Scientist: One loop tyrosine stands out on this target, a bacterial Lcl C-terminal domain-containing protein, because all three CDRs of the starting nanobody touch it. Both chains are numbered sequentially, without an antibody numbering scheme.

Target: MADRFELVDKMAVLDRETGLMWQREASAERMPWGDGAACIARLNTSGYAGFSDWRFPTRDELAGLILAEEDRQSGLYIDPLFGTQRNCWTSTQSEHHKACYVDFYYGDVYLIEENYANHFVRAVRTQRAG

Starting nanobody: QVQLVESGGGLVQAGGSLRLSCAASGSISEFIFVGWYRQAPGKQRELVAVIFDYGDTYYADSVEGRSTISSDNAKNTVYLQLSSLKPEDTAVYYCNALRGGKGGRAGSYDYWGQGTQVTVSS

Structure prediction before any mutation:
Amino acid sequence: MADRFELVDKMAVLDRETGLMWQREASAERMPWGDGAACIARLNTSGYAGFSDWRFPTRDELAGLILAEEDRQSGLYIDPLFGTQRNCWTSTQSEHHKACYVDFYYGDVYLIEENYANHFVRAVRTQRAG
Amino acid sequence: QVQLVESGGGLVQAGGSLRLSCAASGSISEFIFVGWYRQAPGKQRELVAVIFDYGDTYYADSVEGRSTISSDNAKNTVYLQLSSLKPEDTAVYYCNALRGGKGGRAGSYDYWGQGTQVTVSS
Repeated sequence: MADRFELVDKMAVLDRETGLMWQREASAERMPWGDGAACIARLNTSGYAGFSDWRFPTRDELAGLILAEEDRQSGLYIDPLFGTQRNCWTSTQSEHHKACYVDFYYGDVYLIEENYANHFVRAVRTQRAG
Repeated sequence: QVQLVESGGGLVQAGGSLRLSCAASGSISEFIFVGWYRQAPGKQRELVAVIFDYGDTYYADSVEGRSTISSDNAKNTVYLQLSSLKPEDTAVYYCNALRGGKGGRAGSYDYWGQGTQVTVSS
């Protein structure tokens, strides 16, 4: 594959390394972790990018978008094909009502209490060829 | 190595106010967030308030509407203003800060102060 990331209908990004397809822009607003499922449900109801199987990414899935080196223009550790939302929740929870999120400014995974932070949500789906 | 020192605790009557300070030995602009936690006797440590490096603040329900977290970068200090204090606010209050490292190279490092006692009498 010459390029890892491919635009799909200008609204989604296919990651050819993983077979995962991502929302190009994340959610318009930051939200508490507990609102993430409803956010995803709205994408599916609206048929975002022509699909209805969007889901909340796991820690490992979203961390897979972290680049080894930051993009010089944005200062973020995510491919510039994606929108510039800095902090995105994952579906992965930990003890004491905490959830994992990715901060693309630092290029790493962090943990914080679910109700005491607002982050963006970037939905994912599994692409099936053929 | 960064050290965090809390101050401003003490004995106060119910309905009173206190301002807690968390002074850092280094620049607080290097922290992803700074949080205040508290631990009452026999209870688990709980989050009280958080301020993120991009300016957003968040509060536990138990202090919402009667607390304010803020930062003063020139003094490398984060403040927690508590008002309308209740006996239930009696606890040791701890400052917590998470330092980020770009690209994960330095790793994330979690700093804690030694705590300051707040006692609210009825």

Colleague: That is the target's Tyr106. All the structures and outcomes here are computed from a model's assessment of the interface, and none is measured.

Scientist: The first trial is p.Tyr54Lys. The binder's Tyr54, in CDR2, rests against the target's Arg30. What does lysine do there?

Colleague: It ties with the starting design by the score. Lys54 lies against the target's Arg86 instead, bringing two positive charges together, and the binder's Lys102 loses touch with the target's Tyr77. Contact from the long side chain may offset those costs. The starting design remains the current lead.

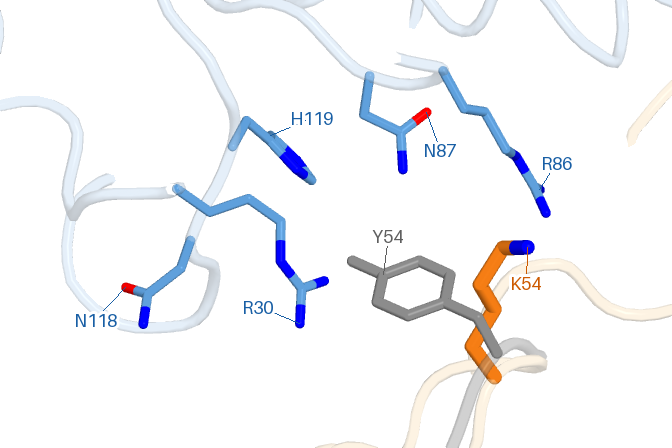
The p.Tyr54Lys mutation near Arg30 and Arg86, with the old side chain gray, the new one orange and target residues blue. Dashes in these pictures mark polar contacts in a single prediction; the text counts only contacts that most of the models share.

Scientist: In CDR3, the backbone of Gly103 hydrogen-bonds to the target's Tyr77 and to the backbone of its Tyr106. How does p.Gly103Ala fare?

Colleague: It is inferior by the score, so glycine stays. The bond to Tyr77 survives, but the one to Tyr106 goes. Even a methyl group may crowd this spot or restrict the backbone angles that glycine allows.

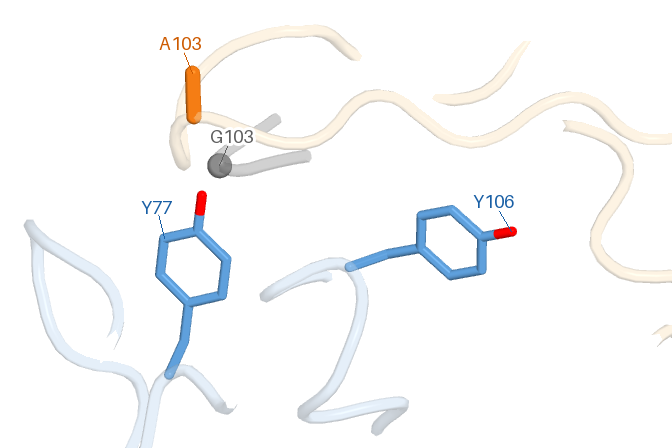
The p.Gly103Ala mutation beside target Tyr77 and Tyr106.

Scientist: What about p.Glu30Leu in CDR1, where the glutamate only grazes the target's Tyr106?

Colleague: The score is essentially unchanged, and the mutation is not kept. Leu30 makes no lasting contact with the target, so this position seems too peripheral for its chemistry to matter much.

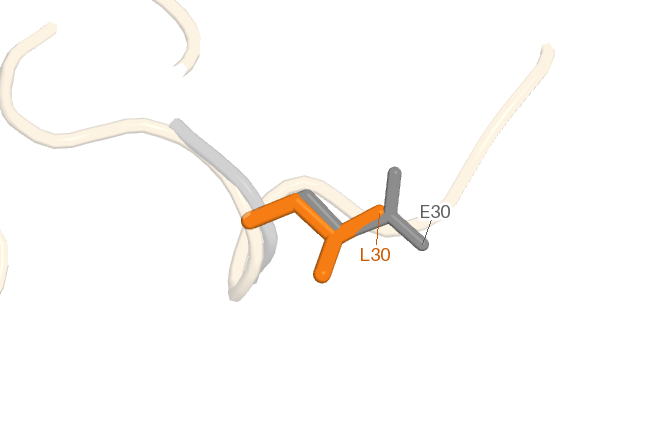
The p.Glu30Leu mutation, with no target residue close enough to be drawn.

Scientist: Tyr58 in CDR2 lies along the target's Tyr116, Ala117 and Asn118, and hydrogen-bonds to the Asn118 backbone. What happens with p.Tyr58His?

Colleague: The two designs come out level, and the current lead stands. Histidine reaches the same three residues and keeps the hydrogen bond. Here a smaller polar ring can apparently do the same job.

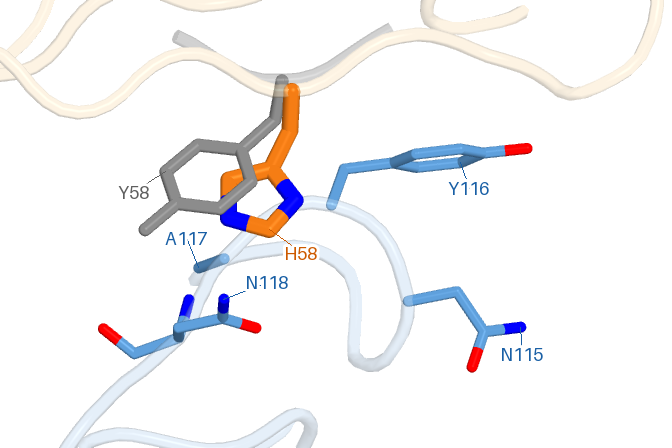
The p.Tyr58His mutation with target Asn115, Tyr116, Ala117 and Asn118.

Scientist: Also in CDR2, Asp56 just brushes the target's Arg30. And p.Asp56Asn?

Colleague: That is superior by the score and becomes the current lead. Asn56 still only brushes Arg30, so the contacts don't explain the gain. The mutation removes a negative charge while keeping nearly the same shape.

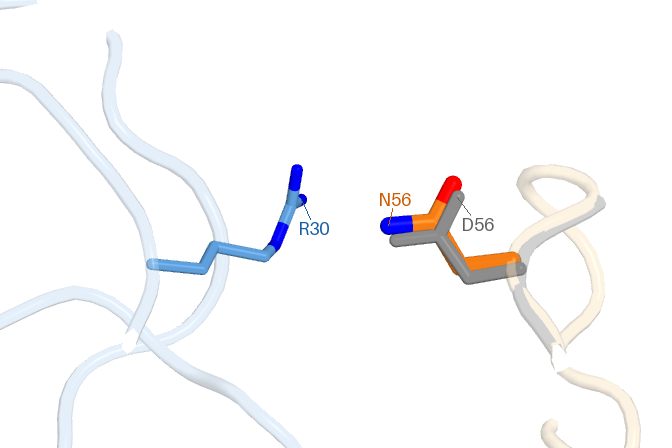
The p.Asp56Asn mutation near target Arg30.

Scientist: With Asn56 in place, the next trial repeats p.Tyr58His. The tyrosine still touches target residues 116 to 118 and bonds to the Asn118 backbone.

Colleague: This time histidine is inferior by the score, and it is dropped. It bonds to the backbone of the target's Asn115 instead and keeps only Tyr116 of its former partners. In the binder's framework, Leu47 loses the target's Glu113, and Ala60 loses Tyr116. The smaller ring seems to hold this loop less dependably, so a neutral swap in one design can be costly in a close relative.

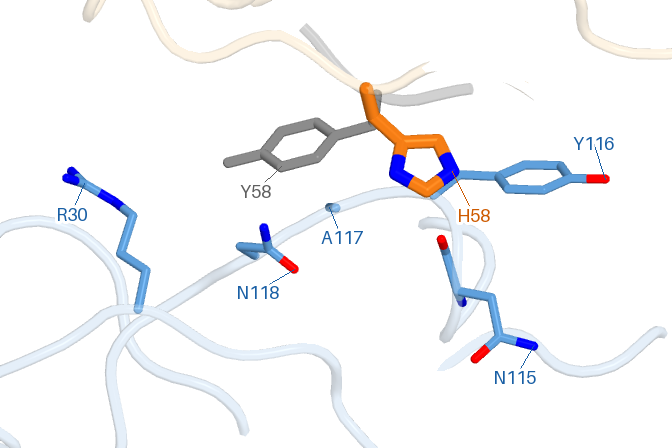
The p.Tyr58His mutation in the Asn56 design, with target Arg30 and Asn115 through Asn118.

Scientist: Lys102 in CDR3 forms a salt bridge with the target's Glu70 and lies against its Tyr77 and Tyr105. What comes of p.Lys102Met?

Colleague: By the score it is far inferior, and the model cannot place the binder with confidence. Methionine offers a similarly long, flexible chain without the charge, which suggests that covering the tyrosines is not enough.

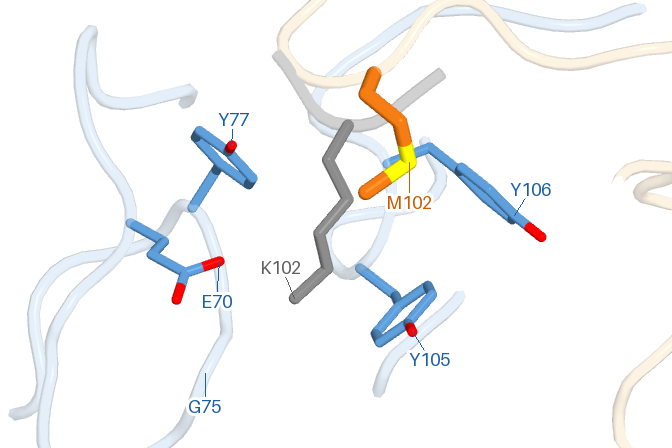
The p.Lys102Met mutation among target Glu70, Tyr77, Tyr105 and Tyr106.

Scientist: And p.Lys102Asn, replacing that same partner of Glu70 and the tyrosines with a polar amide?

Colleague: Also far inferior, again without a reliable bound arrangement. Asparagine can donate hydrogen bonds, but it is short and neutral. Both results point to a need for positive charge within reach of Glu70. Lysine remains in the current lead.

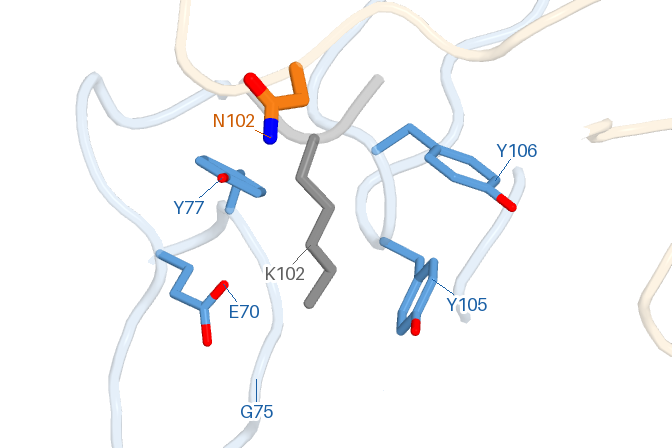
The p.Lys102Asn mutation among target Glu70, Tyr77, Tyr105 and Tyr106.

Scientist: Asp53 in CDR2 makes a salt bridge with the target's Arg86 and a hydrogen bond to its Tyr106. How does p.Asp53Gly compare?

Colleague: It is far inferior to the current lead by the score, and no trustworthy complex emerges. Glycine can supply neither side-chain interaction and may loosen the loop too. The trial cannot separate those effects, but aspartate stays.

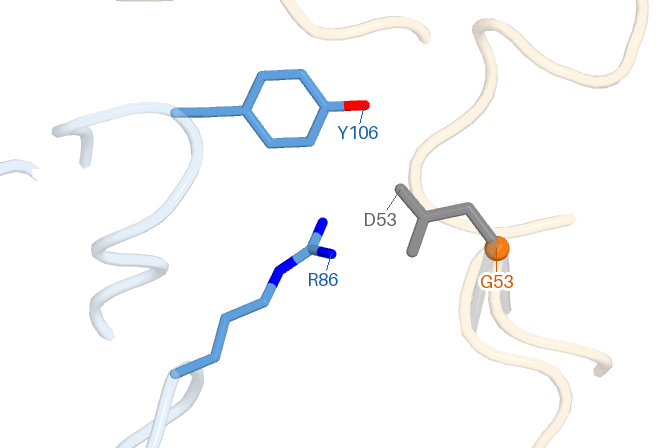
The p.Asp53Gly mutation beside target Arg86 and Tyr106.

Scientist: Next is p.Lys102Arg, at the lysine that pairs with the target's Glu70 and touches Tyr77 and Tyr105.

Colleague: Arginine is superior by the score and joins Asn56 in the current lead. It keeps the salt bridge and both tyrosine contacts, touches the target's Tyr106, and hydrogen-bonds to the backbones of its Gly75 and Tyr105. The guanidinium group probably suits this spot because it provides the charge that methionine and asparagine lack, with more hydrogen-bond donors than lysine.

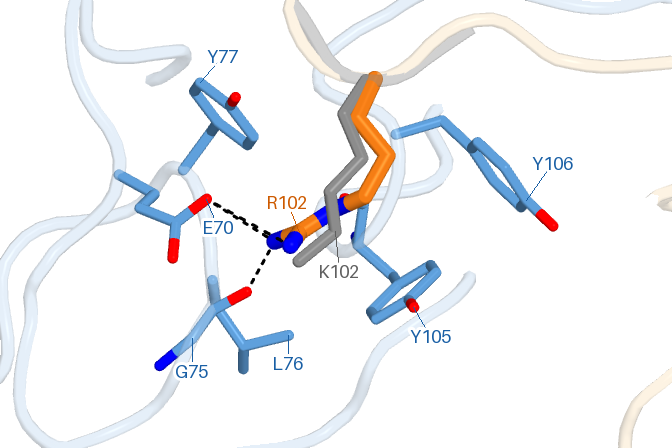
The p.Lys102Arg mutation with target Glu70, Gly75, Tyr77, Tyr105 and Tyr106.

Scientist: Next door, Gly103 still makes its backbone bonds to the target's Tyr77 and Tyr106. What does p.Gly103Asp give?

Colleague: A design far inferior by the score, whose position on the target is uncertain. It is set aside. Together with the alanine result, this suggests that the loop tolerates side chains poorly here, and aspartate adds a charge to accommodate as well.

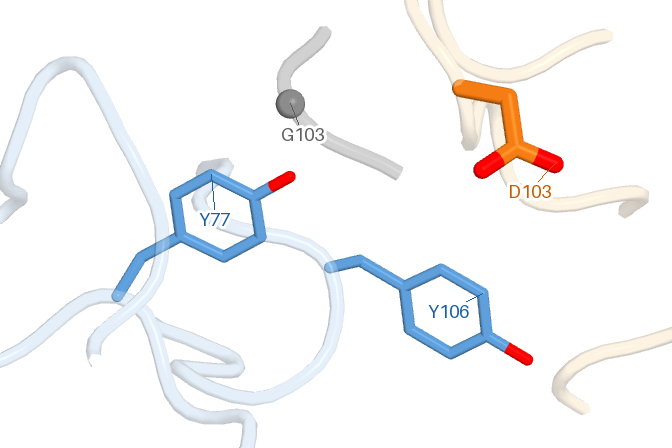
The p.Gly103Asp variant laid onto the earlier design's pose, beside target Tyr77 and Tyr106.

Scientist: In the current lead, Tyr54 both leans on the target's Arg30 and hydrogen-bonds to it. What about p.Tyr54Gly?

Colleague: The score rates it far inferior, so tyrosine is retained. Gly54 has no persistent contact with the target. Since lysine is tolerated in the starting design, the need may be for a side chain long enough to reach the target, aromatic or otherwise.

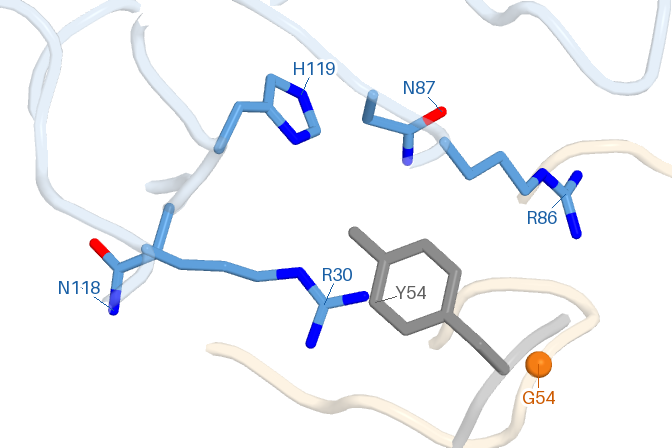
The p.Tyr54Gly mutation near target Arg30, Arg86 and Asn87.

Scientist: Then p.Tyr58Trp, where tyrosine lines the target's Tyr116, Ala117 and Asn118 and bonds to the Asn118 backbone?

Colleague: Tryptophan is far inferior by the score and is not carried forward. The model finds no convincing way to dock it. The double ring may be too bulky, and it presents its hydrogen-bond donor differently. With histidine only sometimes adequate, tyrosine looks the best fit of the three.

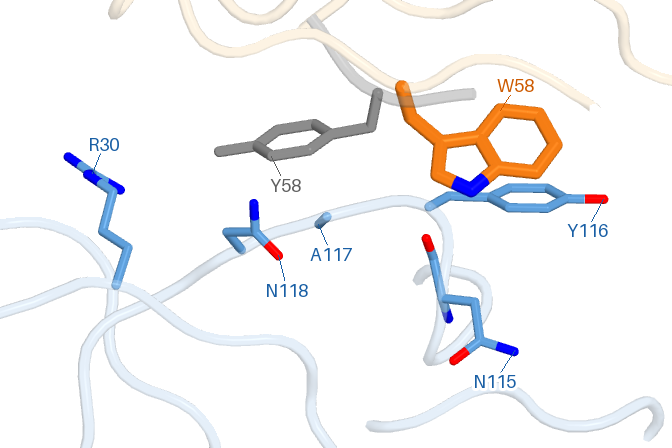
The p.Tyr58Trp mutation with target Arg30 and Asn115 through Asn118.

Scientist: Ile32 in CDR1 sits against the target's Tyr106 and Tyr110. How does p.Ile32Val turn out?

Colleague: It is superior by the score, and Val32 enters the current lead. Valine touches both tyrosines with one carbon fewer. Meanwhile the binder's Asp53 gains close contact with Tyr106, and its Tyr54 with the target's Arg86 and Asn87. The smaller side chain may let CDR2 settle closer.

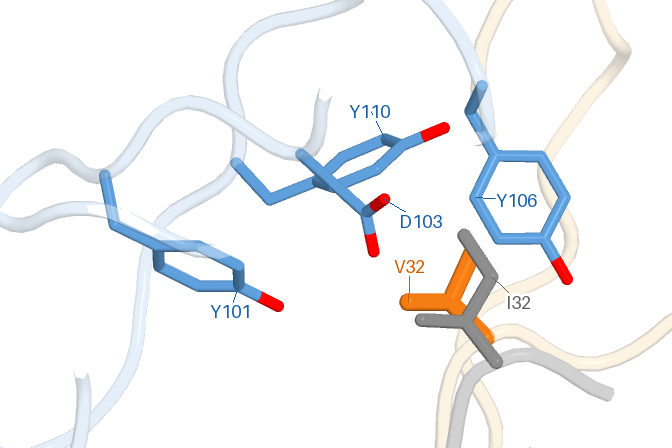
The p.Ile32Val mutation with target Tyr101, Asp103, Tyr106 and Tyr110.

Scientist: Phe52 in CDR2 nestles against the target's Ile112, Ala117 and His119. What is the effect of p.Phe52Tyr?

Colleague: It proves far inferior by the score, and phenylalanine stays. Tyr52 keeps only the His119 contact. The added hydroxyl probably fits poorly against the nonpolar Ile112 and Ala117, displacing the ring.

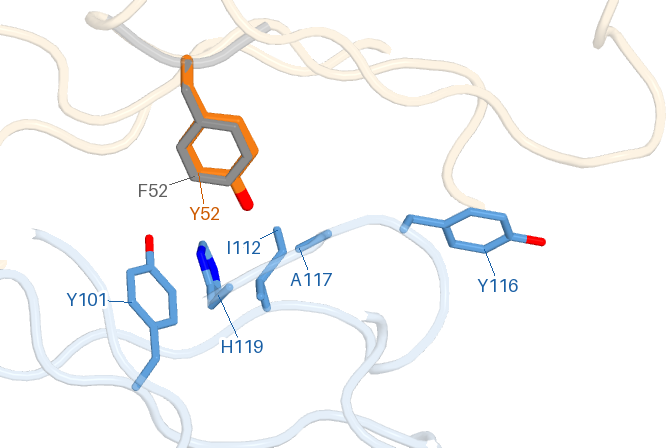
The p.Phe52Tyr mutation with target Tyr101, Ile112, Tyr116, Ala117 and His119.

Scientist: Which design is best overall?

Colleague: The one carrying p.Ile32Val/p.Asp56Asn/p.Lys102Arg. It is far superior to the start by the score, and its interface is predicted with confidence, though whether it really binds is unknown.

Its sequence is: QVQLVESGGGLVQAGGSLRLSCAASGSISEFVFVGWYRQAPGKQRELVAVIFDYGNTYYADSVEGRSTISSDNAKNTVYLQLSSLKPEDTAVYYCNALRGGRGGRAGSYDYWGQGTQVTVSS

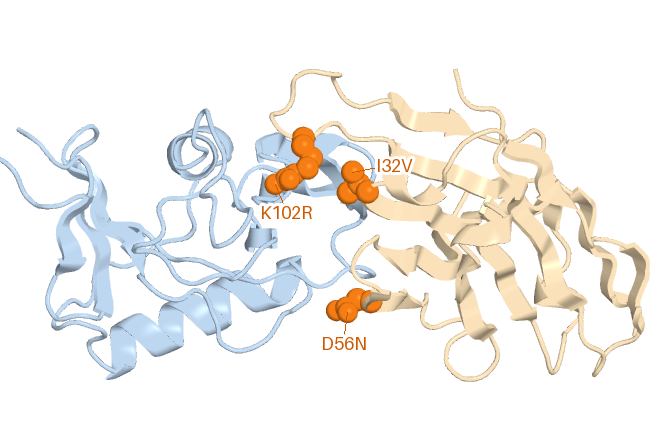
The final complex, with the target pale blue, the binder pale orange and the side chains that differ from the start as orange spheres.

Scientist: So what does this target want from a binder?

Colleague: The predictions favor two charged anchors: the binder's Arg102 against the target's Glu70 and nearby backbone, and its Asp53 against Arg86 and Tyr106. They favor glycine at binder position 103 for backbone bonding, and a compact valine at 32 against the target's Tyr106 and Tyr110. In CDR2 they prefer Phe52 on the patch around the target's Ile112, a long side chain such as tyrosine at 54, and Tyr58 along the target's 116 to 118 loop. Asparagine beats aspartate at 56, for unclear reasons.

In the binder, they argue against a neutral residue at 102, a side chain at 103, glycine at 53 or 54, a hydroxyl on the ring at 52, and tryptophan or, less consistently, histidine at 58.